The target is the DUF4468 domain-containing protein of Acinetobacter modestus.

Target sequence: MSNFQKAILICITTLSISACNNPFKNKFEAEFCWAESAKKSEYDVIKQNIDLFAVNAAKKYWTESGLEWTPTETEKVKKMLRYKITNHYVKAVSEDGNSISCGATVNVLINAGTEEKTALSTTSNMVFDLYKSENNTFTTIITENDLIKLKALMNIVSMNDALQNQASEYWNESSKN

Starting minibinder sequence: NDEEVKKLLQELKEKAAEVYEKDILEKKDPDDIDSDLVDDLYDLFFFIAFVRPLADSDEEAKKVLKKQIKKLDKEL

Folding the sequences together gives this model.
């Protein structure tokens, strides 16, 4: 595989694409950023990418420990994740009207199965690029950098939770003396 | 039982924190930090949140937790 082929493959595998009906047949207008079809495609793109991230991370340590990974485990991980996308705004409409950049606030809730009903949560501002596609549809893409940032925020909130519990237990032991 | 799983989970968190402190925070030269270890530790902290809901039994949870604790002991 040549260096050019490797570079092209890496770029393709880091992009997310979704196609939905575009009710604005000719050109994108600013209001499309809060149209229900745009919101659904943004949700689907986020869910697809972040579910995969979480599944791959969990599967690594599960199988390394000698346990079998089946579709049941995949579905368990997916059920622990919830996504909310709010505060939709227009970042840019292309001059030709064939693409639109929509920003939004993405919230990921990680329901870690604690008995206290407390979920881990992180929030990131993200930009979705929507492109006109054939047959009056559109395709939705998130940049790799925005996905990397969201994944890093999910890792950080998980690390902070683990470290805070350790510090709290140390303090409690010290105060008993 | 559930109490043993809680103890193992806490032990895993403590050992992961010790490796993080030893191999990342205490490095004086950033070039000495193993970036693969950083990625593994972040993924491990993330995985810790999923161990209990993934396990169908306390025995599955204990197996995973003991394996990961043993792996970290080799790093320490």
């Amino acid at each position: 595989m040549s260096n050019f082929q490797k570079a092209i493959l890496i770029c393709i595998t880091t992009l997310s694409i979704s196609a939905c009906n575009n009710p604005f047949k000719n050109k994108f207008e600013a209001e499309f950023c809060w149209a229900e079809s745009a919101k659904k495609s943004e949700y689907d793109v986020i869910k697809q990418n972040i579910d995969l991230f979480a599944v791959n991370a969990a599967k690594k340590y599960w199988t390394e420990s000698g346990l079998e990974w089946t579709p049941t485990e995949t579905e368990k991980v997916k059920k622990m994740l919830r996504y909310k996308i709010t505060n939709h705004y227009v970042k840019a409409v292309s001059e030709d009207g064939n693409s639109i950049s929509c920003g939004a606030t993405v919230n990921v809730l990680i329901n870690a199965g604690t008995e206290e009903k407390t979920a881990l949560s992180t929030t990131s501002n993200m930009v979705f690029d929507l492109y006109k596609s054939e047959n009056n549809t559109f395709t939705t893409i998130i940049t790799e950098n925005d996905l990397i940032k969201l994944k890093a925020l999910m890792n950080i909130v998980s690390m902070n939770d683990a470290l805070q519990n350790q510090a709290s237990e140390y303090w409690n032991e010290s105060s008993k003396n | 039982n559930d109490e043993e799983v809680k103890k193992l989970l806490q032990e895993l968190k403590e050992k992961a924190a010790e490796v993080y402190e030893k191999d990342i925070l205490e490095k004086k030269d950033p070039d000495d930090i193993d970036s693969d270890l950083v990625d593994d530790l972040y993924d491990l902290f993330f995985f810790i949140a999923f161990v209990r809901p993934l396990a169908d039994s306390d025995e599955e949870a204990k197996k995973v937790l003991k394996k990961q604790i043993k792996k970290l002991d080799k790093e320490l």

Every structure and binding outcome described here is a computed prediction, and none has been measured.

Round 1 makes the mutation K67->Q in helix 3 of the binder, and predicted affinity is essentially unchanged. The lysine rests against the target's S65, and the glutamine does the same. Both side chains are long and polar, so this contact seems not to need the positive charge. The starting design remains the baseline, the best design so far and the one on which the next mutation is made.

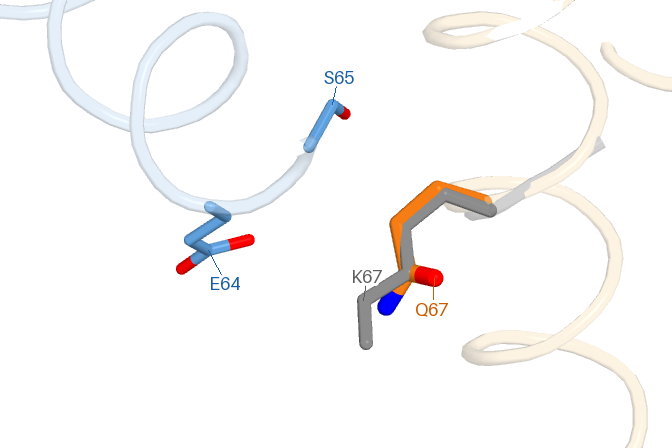
K67->Q is shown near target residues E64 and S65, with the old side chain in gray, the new one in orange and the target's residues in blue. In every panel, a dashed line is a polar contact in that particular model; the discussion ignores those that don't recur across predictions.

Round 2 combines mutations in helices 1 and 3, Q10->Y/K67->N, and is predicted to leave binding about where it was. The binder's Q10 only grazes target Q166 and E169, whereas the larger tyrosine lies against Q166. The asparagine keeps the contact with target S65 and adds a hydrogen bond to it. Among other shifts, however, the binder's Q68 loses its hydrogen bonds to target E64 and S65, so gains and losses may cancel. Neither mutation is kept.

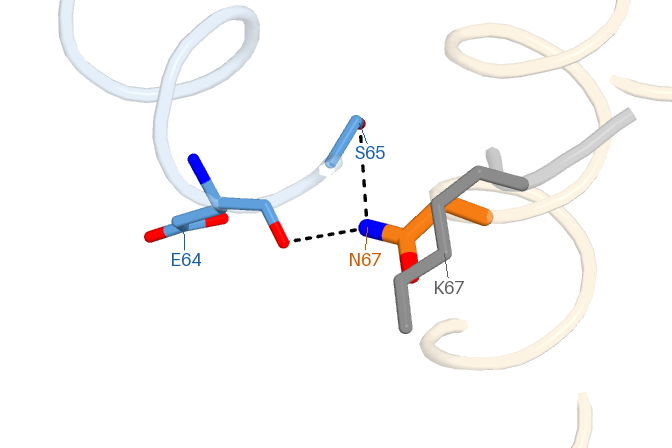
K67->N is shown beside target residues E64 and S65.

Round 3 tries F46->Y/V64->I, in helices 2 and 3. Predicted affinity is far lower. In the baseline, the binder's F46 sits in a hydrophobic pocket formed by target F53, A54, A57, I110 and M154, while its V64 meets target W62, S65 and L67. The mutant cannot be placed reliably on the target, so there are no new contacts to read. Burying a tyrosine hydroxyl among nonpolar groups could be costly, and the larger isoleucine could crowd its neighbors, but the two effects cannot be separated. The baseline stands.

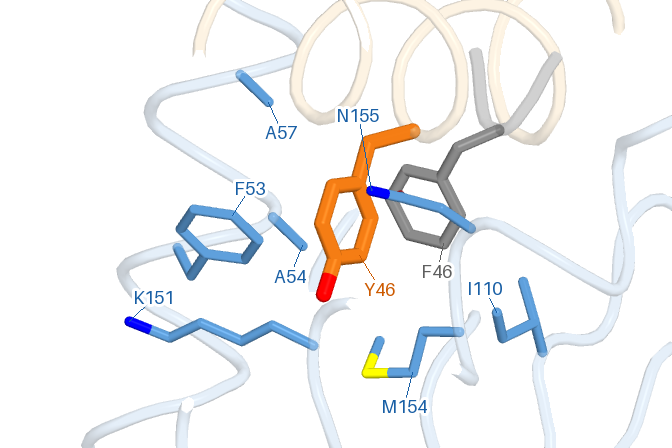
F46->Y is shown among target residues including F53, A54, A57, I110 and M154.

In round 4, K13->F/V51->K, in helices 1 and 2, is predicted to impair binding severely. The phenylalanine extends the old lysine's contact with target A162 to L163 and Q166. At binder position 51, a faint contact with target W62 gives way to equally faint ones with T118, D161 and N165. Meanwhile, the binder's F45, L54 and V64 lose touch with target A162, V77 and L67, respectively. Such scattered losses suggest that the binder sits differently, and either mutation could be responsible. Both are discarded.

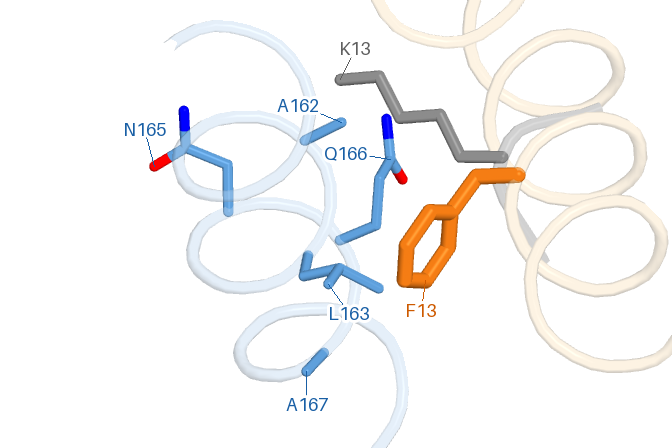
K13->F is shown with nearby target residues, including A162, L163 and Q166.

Round 5 places E14->W in helix 1, with no appreciable change in predicted affinity. The glutamate leans on target Q166, and the tryptophan finds only that same partner. A large aromatic ring usually pays off by burying nonpolar surface, and it appears to find little to cover here. The baseline keeps E14.

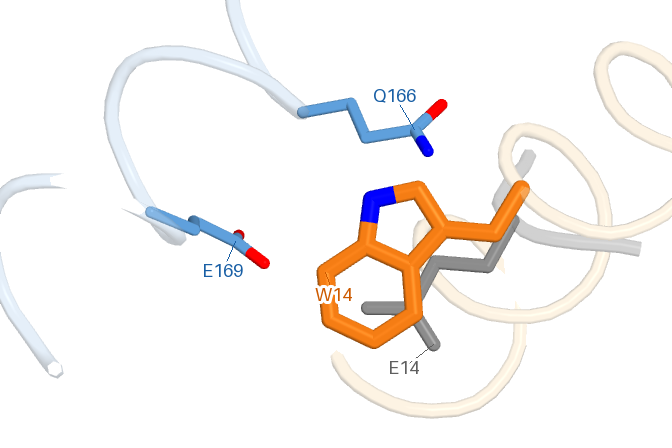
E14->W is shown next to target residues Q166 and E169.

Round 6 introduces D43->N/F50->K, both in helix 2, and predicted affinity is much lower. The asparagine retains the aspartate's contact with target Y61, reaches A57 and hydrogen-bonds to N155. The binder's F50 lies among target V77, M80 and I110; of these, lysine keeps only M80, while forming a hydrogen bond to N111. The binder's F46 also loses target F53. Placing a charge in a hydrophobic patch is a plausible cause of the decline, although D43->N may contribute. The pair is not carried forward.

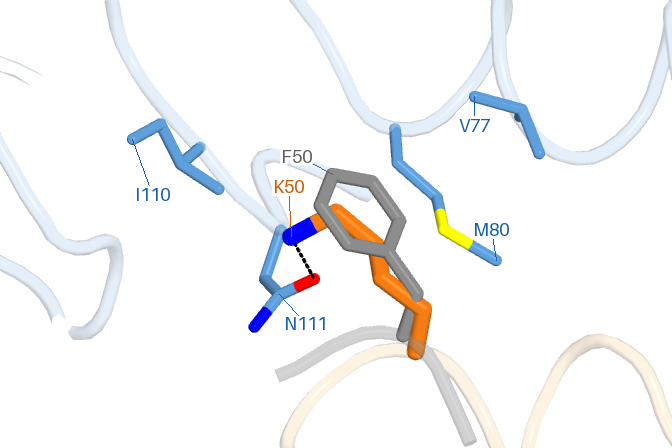
F50->K is shown with target residues V77, M80, I110 and N111.

Round 7 reverses a charge with D56->K, in the loop between helices 2 and 3. Predicted binding holds steady. The aspartate forms a salt bridge with target K76 but lies close to the negative E73, whereas the lysine pairs with E73 instead. Because the target offers both charges here, the mutation seems to trade one salt bridge for another. D56 stays in the baseline.

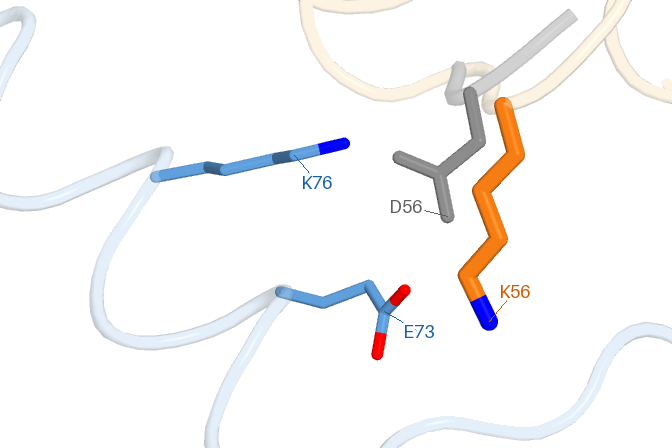
D56->K is shown alongside target residues E73 and K76.

In round 8, K71->R in helix 3 is predicted to improve binding. The lysine lies against target E64 and forms a salt bridge with it, yet the arginine only brushes Y61 and E64. Elsewhere, the binder's D40 gains a hydrogen bond to target Y61, and its Q68 loses one to target S65. The benefit may be indirect, but the contacts do not clearly explain it. The design with R71 becomes the baseline.

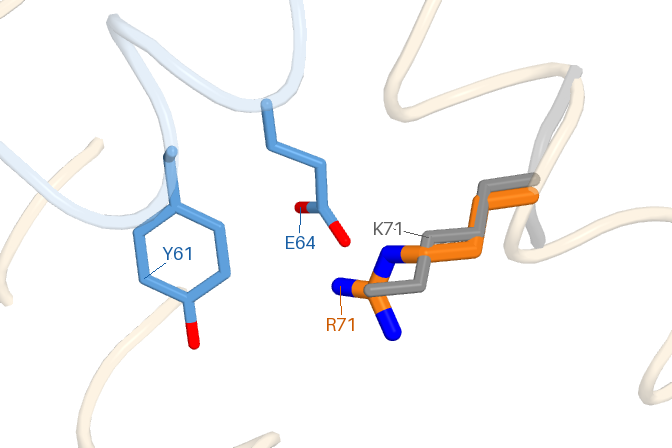
K71->R is shown near target residues Y61 and E64.

Round 9 makes Y42->I in helix 2, and predicted affinity is lower. The tyrosine spans target N155 and M159, while the shorter, branched isoleucine reaches only N155. Along the same helix, the binder's F45, F46 and F50 lose their contacts with target A162, A57 and V77, respectively. The ring may therefore both cover the methionine, a favorable partner for aromatic groups, and help seat the helix. Y42 is retained.

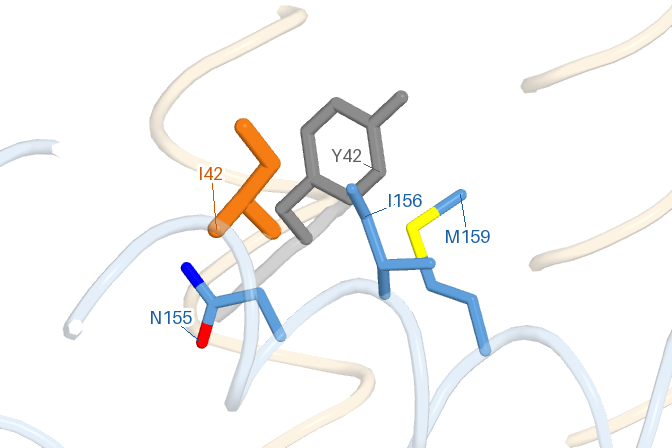
Y42->I is shown with target residues N155, I156 and M159.

Round 10 applies A49->K/E60->Q, in helices 2 and 3, and predicted affinity is higher. The small alanine scarcely reaches target I110, but the lysine lies along L120 and forms a salt bridge with D161. Lysine suits such a site, since its hydrocarbon stem can cover a leucine while its charged tip meets an aspartate. At binder position 60, glutamate touches target W62 and L67, and glutamine keeps L67. The new salt bridge is an appealing explanation, but neither mutation is tested alone. Both join R71 in the baseline.

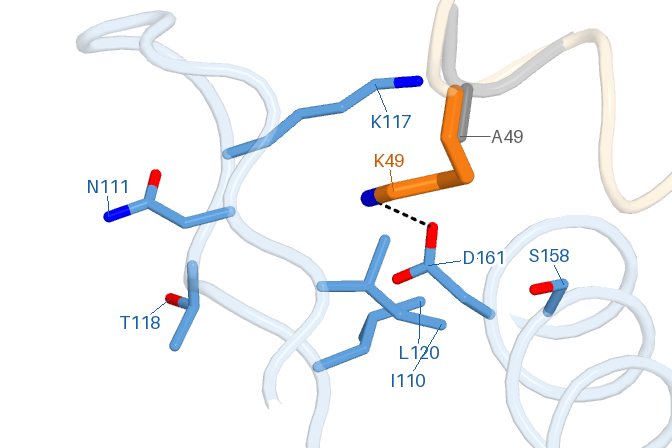
A49->K is shown among target residues including I110, L120 and D161.

Round 11 tests P53->G in helix 2, which leaves predicted affinity much the same. The proline ring rests on target M80 and A112, whereas glycine, lacking a side chain, makes only glancing contact with K76 and M80. The binder's F50 picks up target L81, which may offset the loss. The baseline does not change.

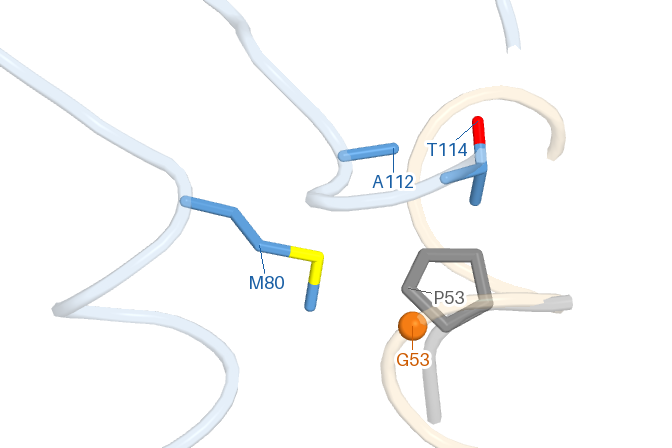
P53->G is shown beside target residues M80, A112 and T114.

In round 12, D2->Q at the start of helix 1 has no clear effect on predicted binding. Neither residue makes a lasting contact with the target, so removing the charge probably matters little. Farther away, the binder's F45 gains target L163 and its Q10 loses target E169. The mutation is dropped.

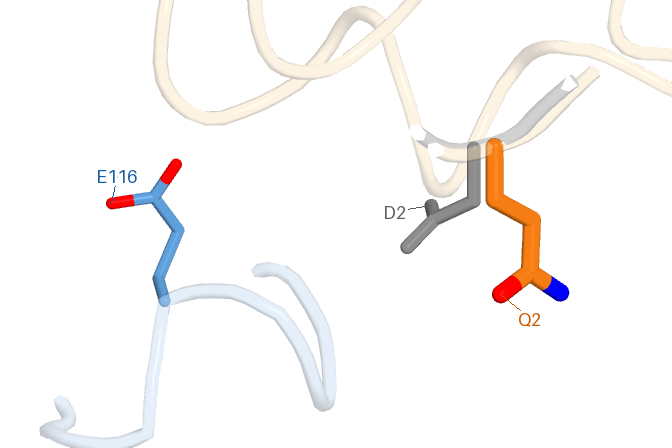
D2->Q is shown with target residue E116.

Round 13 brings F50->L into helix 2 and is predicted to improve binding. The phenylalanine contacts target V77, M80 and I110, while the leucine holds only M80, and the binder's L54 also loses V77. These losses do not explain the gain. One possibility is that a smaller side chain fits more comfortably while remaining nonpolar, unlike the lysine of round 6. L50 enters the baseline alongside K49, Q60 and R71.

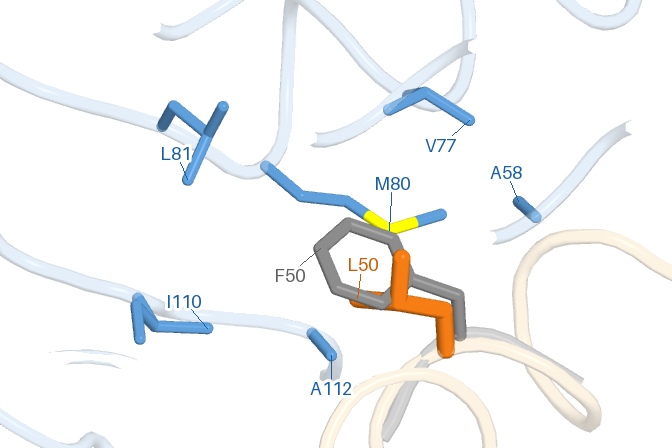
F50->L is shown amid target residues including V77, M80 and I110.

Round 14 repeats P53->G, now with L50 a helical turn away. Predicted affinity is about level with the baseline. The proline's contacts with target M80 and A112 fade to light touches on those residues and K76, and the binder's E14 loses target Q166. A neutral result in both backgrounds suggests that the proline ring adds little overall. With nothing gained, P53 stays.

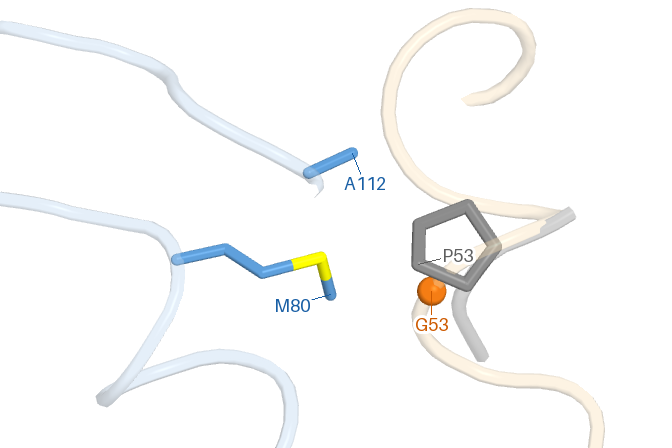
P53->G is shown next to target residues M80 and A112.

With K13->L in helix 1, round 15 gives lower predicted affinity. Lysine and leucine both rest against target A162, so the local contact offers no explanation. In helix 2, the binder's F47 gains target W62 while its F46 loses target A57, hinting at a small shift in the core of the interface. Round 4 also put a hydrophobic residue at position 13 and fared poorly, though with a second mutation present. The baseline keeps K13.

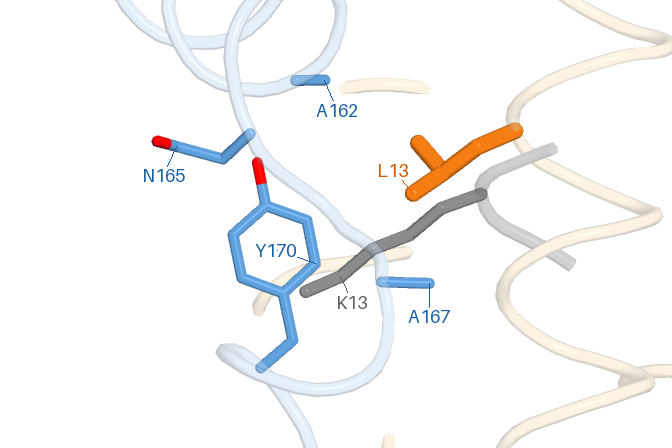
K13->L is shown with target residues A162, N165, A167 and Y170.

Round 16 removes a helix 2 side chain through D43->G, and predicted binding is little changed. The aspartate lies against target A57 and Y61, while glycine only skims Y61. In helix 3, the binder's Q68 regains its hydrogen bond to target S65, and its R71 forms a salt bridge with target E64 as its K67 loses contact there. These adjustments may make up for the missing side chain. The mutation is not adopted.

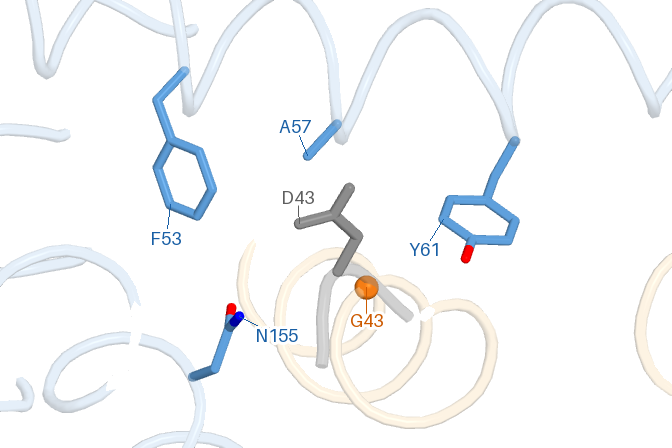
D43->G is shown near target residues F53, A57, Y61 and N155.

Round 17 makes K63->R in helix 3, and predicted affinity is comparable to that of the baseline. The lysine touches target L67; the arginine keeps that contact, extends to G66 and hydrogen-bonds to the backbone of S65. The binder's R52 also gains a salt bridge with target E115, while its V64 loses target L67. The added polar contacts may be worth little because they compete with water. The baseline is unchanged.

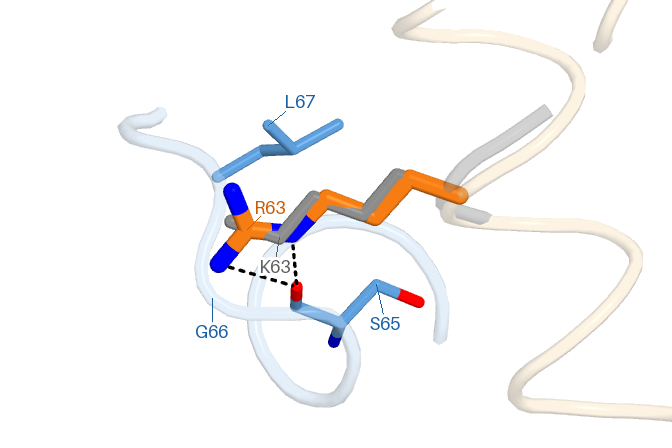
K63->R is shown alongside target residues S65, G66 and L67.

The best design overall is the baseline set in round 13. It carries A49->K/F50->L/E60->Q/K71->R, its interface is modelled with confidence, and its predicted affinity is far higher than that of the starting design.

Final minibinder sequence: NDEEVKKLLQELKEKAAEVYEKDILEKKDPDDIDSDLVDDLYDLFFFIKLVRPLADSDEQAKKVLKKQIKRLDKEL

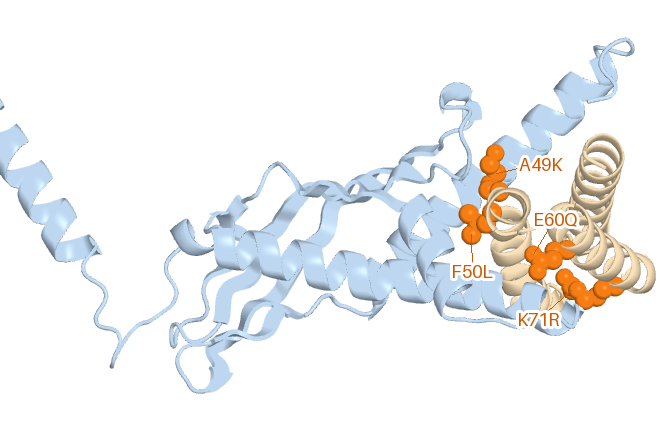
The whole final complex is shown with the target in pale blue, the binder in pale orange and the side chains that differ from the start as orange spheres.

Against this target, the predictions favor a largely hydrophobic face on the binder's helix 2. F46 fills the pocket of target A54, A57, I110 and M154, L44 and F47 meet target Y61, Y42 and F45 cover target M159, and L54 lies against target W62 and W69. Position 42 does better with tyrosine than with isoleucine, and position 50 does better with leucine than with phenylalanine, so the preferred size depends on the site.

Around that core, the favored binder is mostly polar, apart from contacts such as V64 against target W62 and L67. Its D40 pairs with target K60, its Q68 hydrogen-bonds to target E64, and its K49, introduced together with Q60, reaches target D161. Arginine is preferred to lysine at position 71, and lysine to leucine at position 13, for reasons the contacts leave open. The single mutations tried at binder positions 2, 14, 43, 53, 56, 63 and 67 make little predicted difference.

The predictions argue for caution with a hydroxyl at binder position 46, extra bulk at 64, an aromatic ring at 13 and lysine at 50 or 51, although each appears only within a pair of mutations. Overall, they favor keeping the nonpolar core well seated over simply adding contacts around its edge.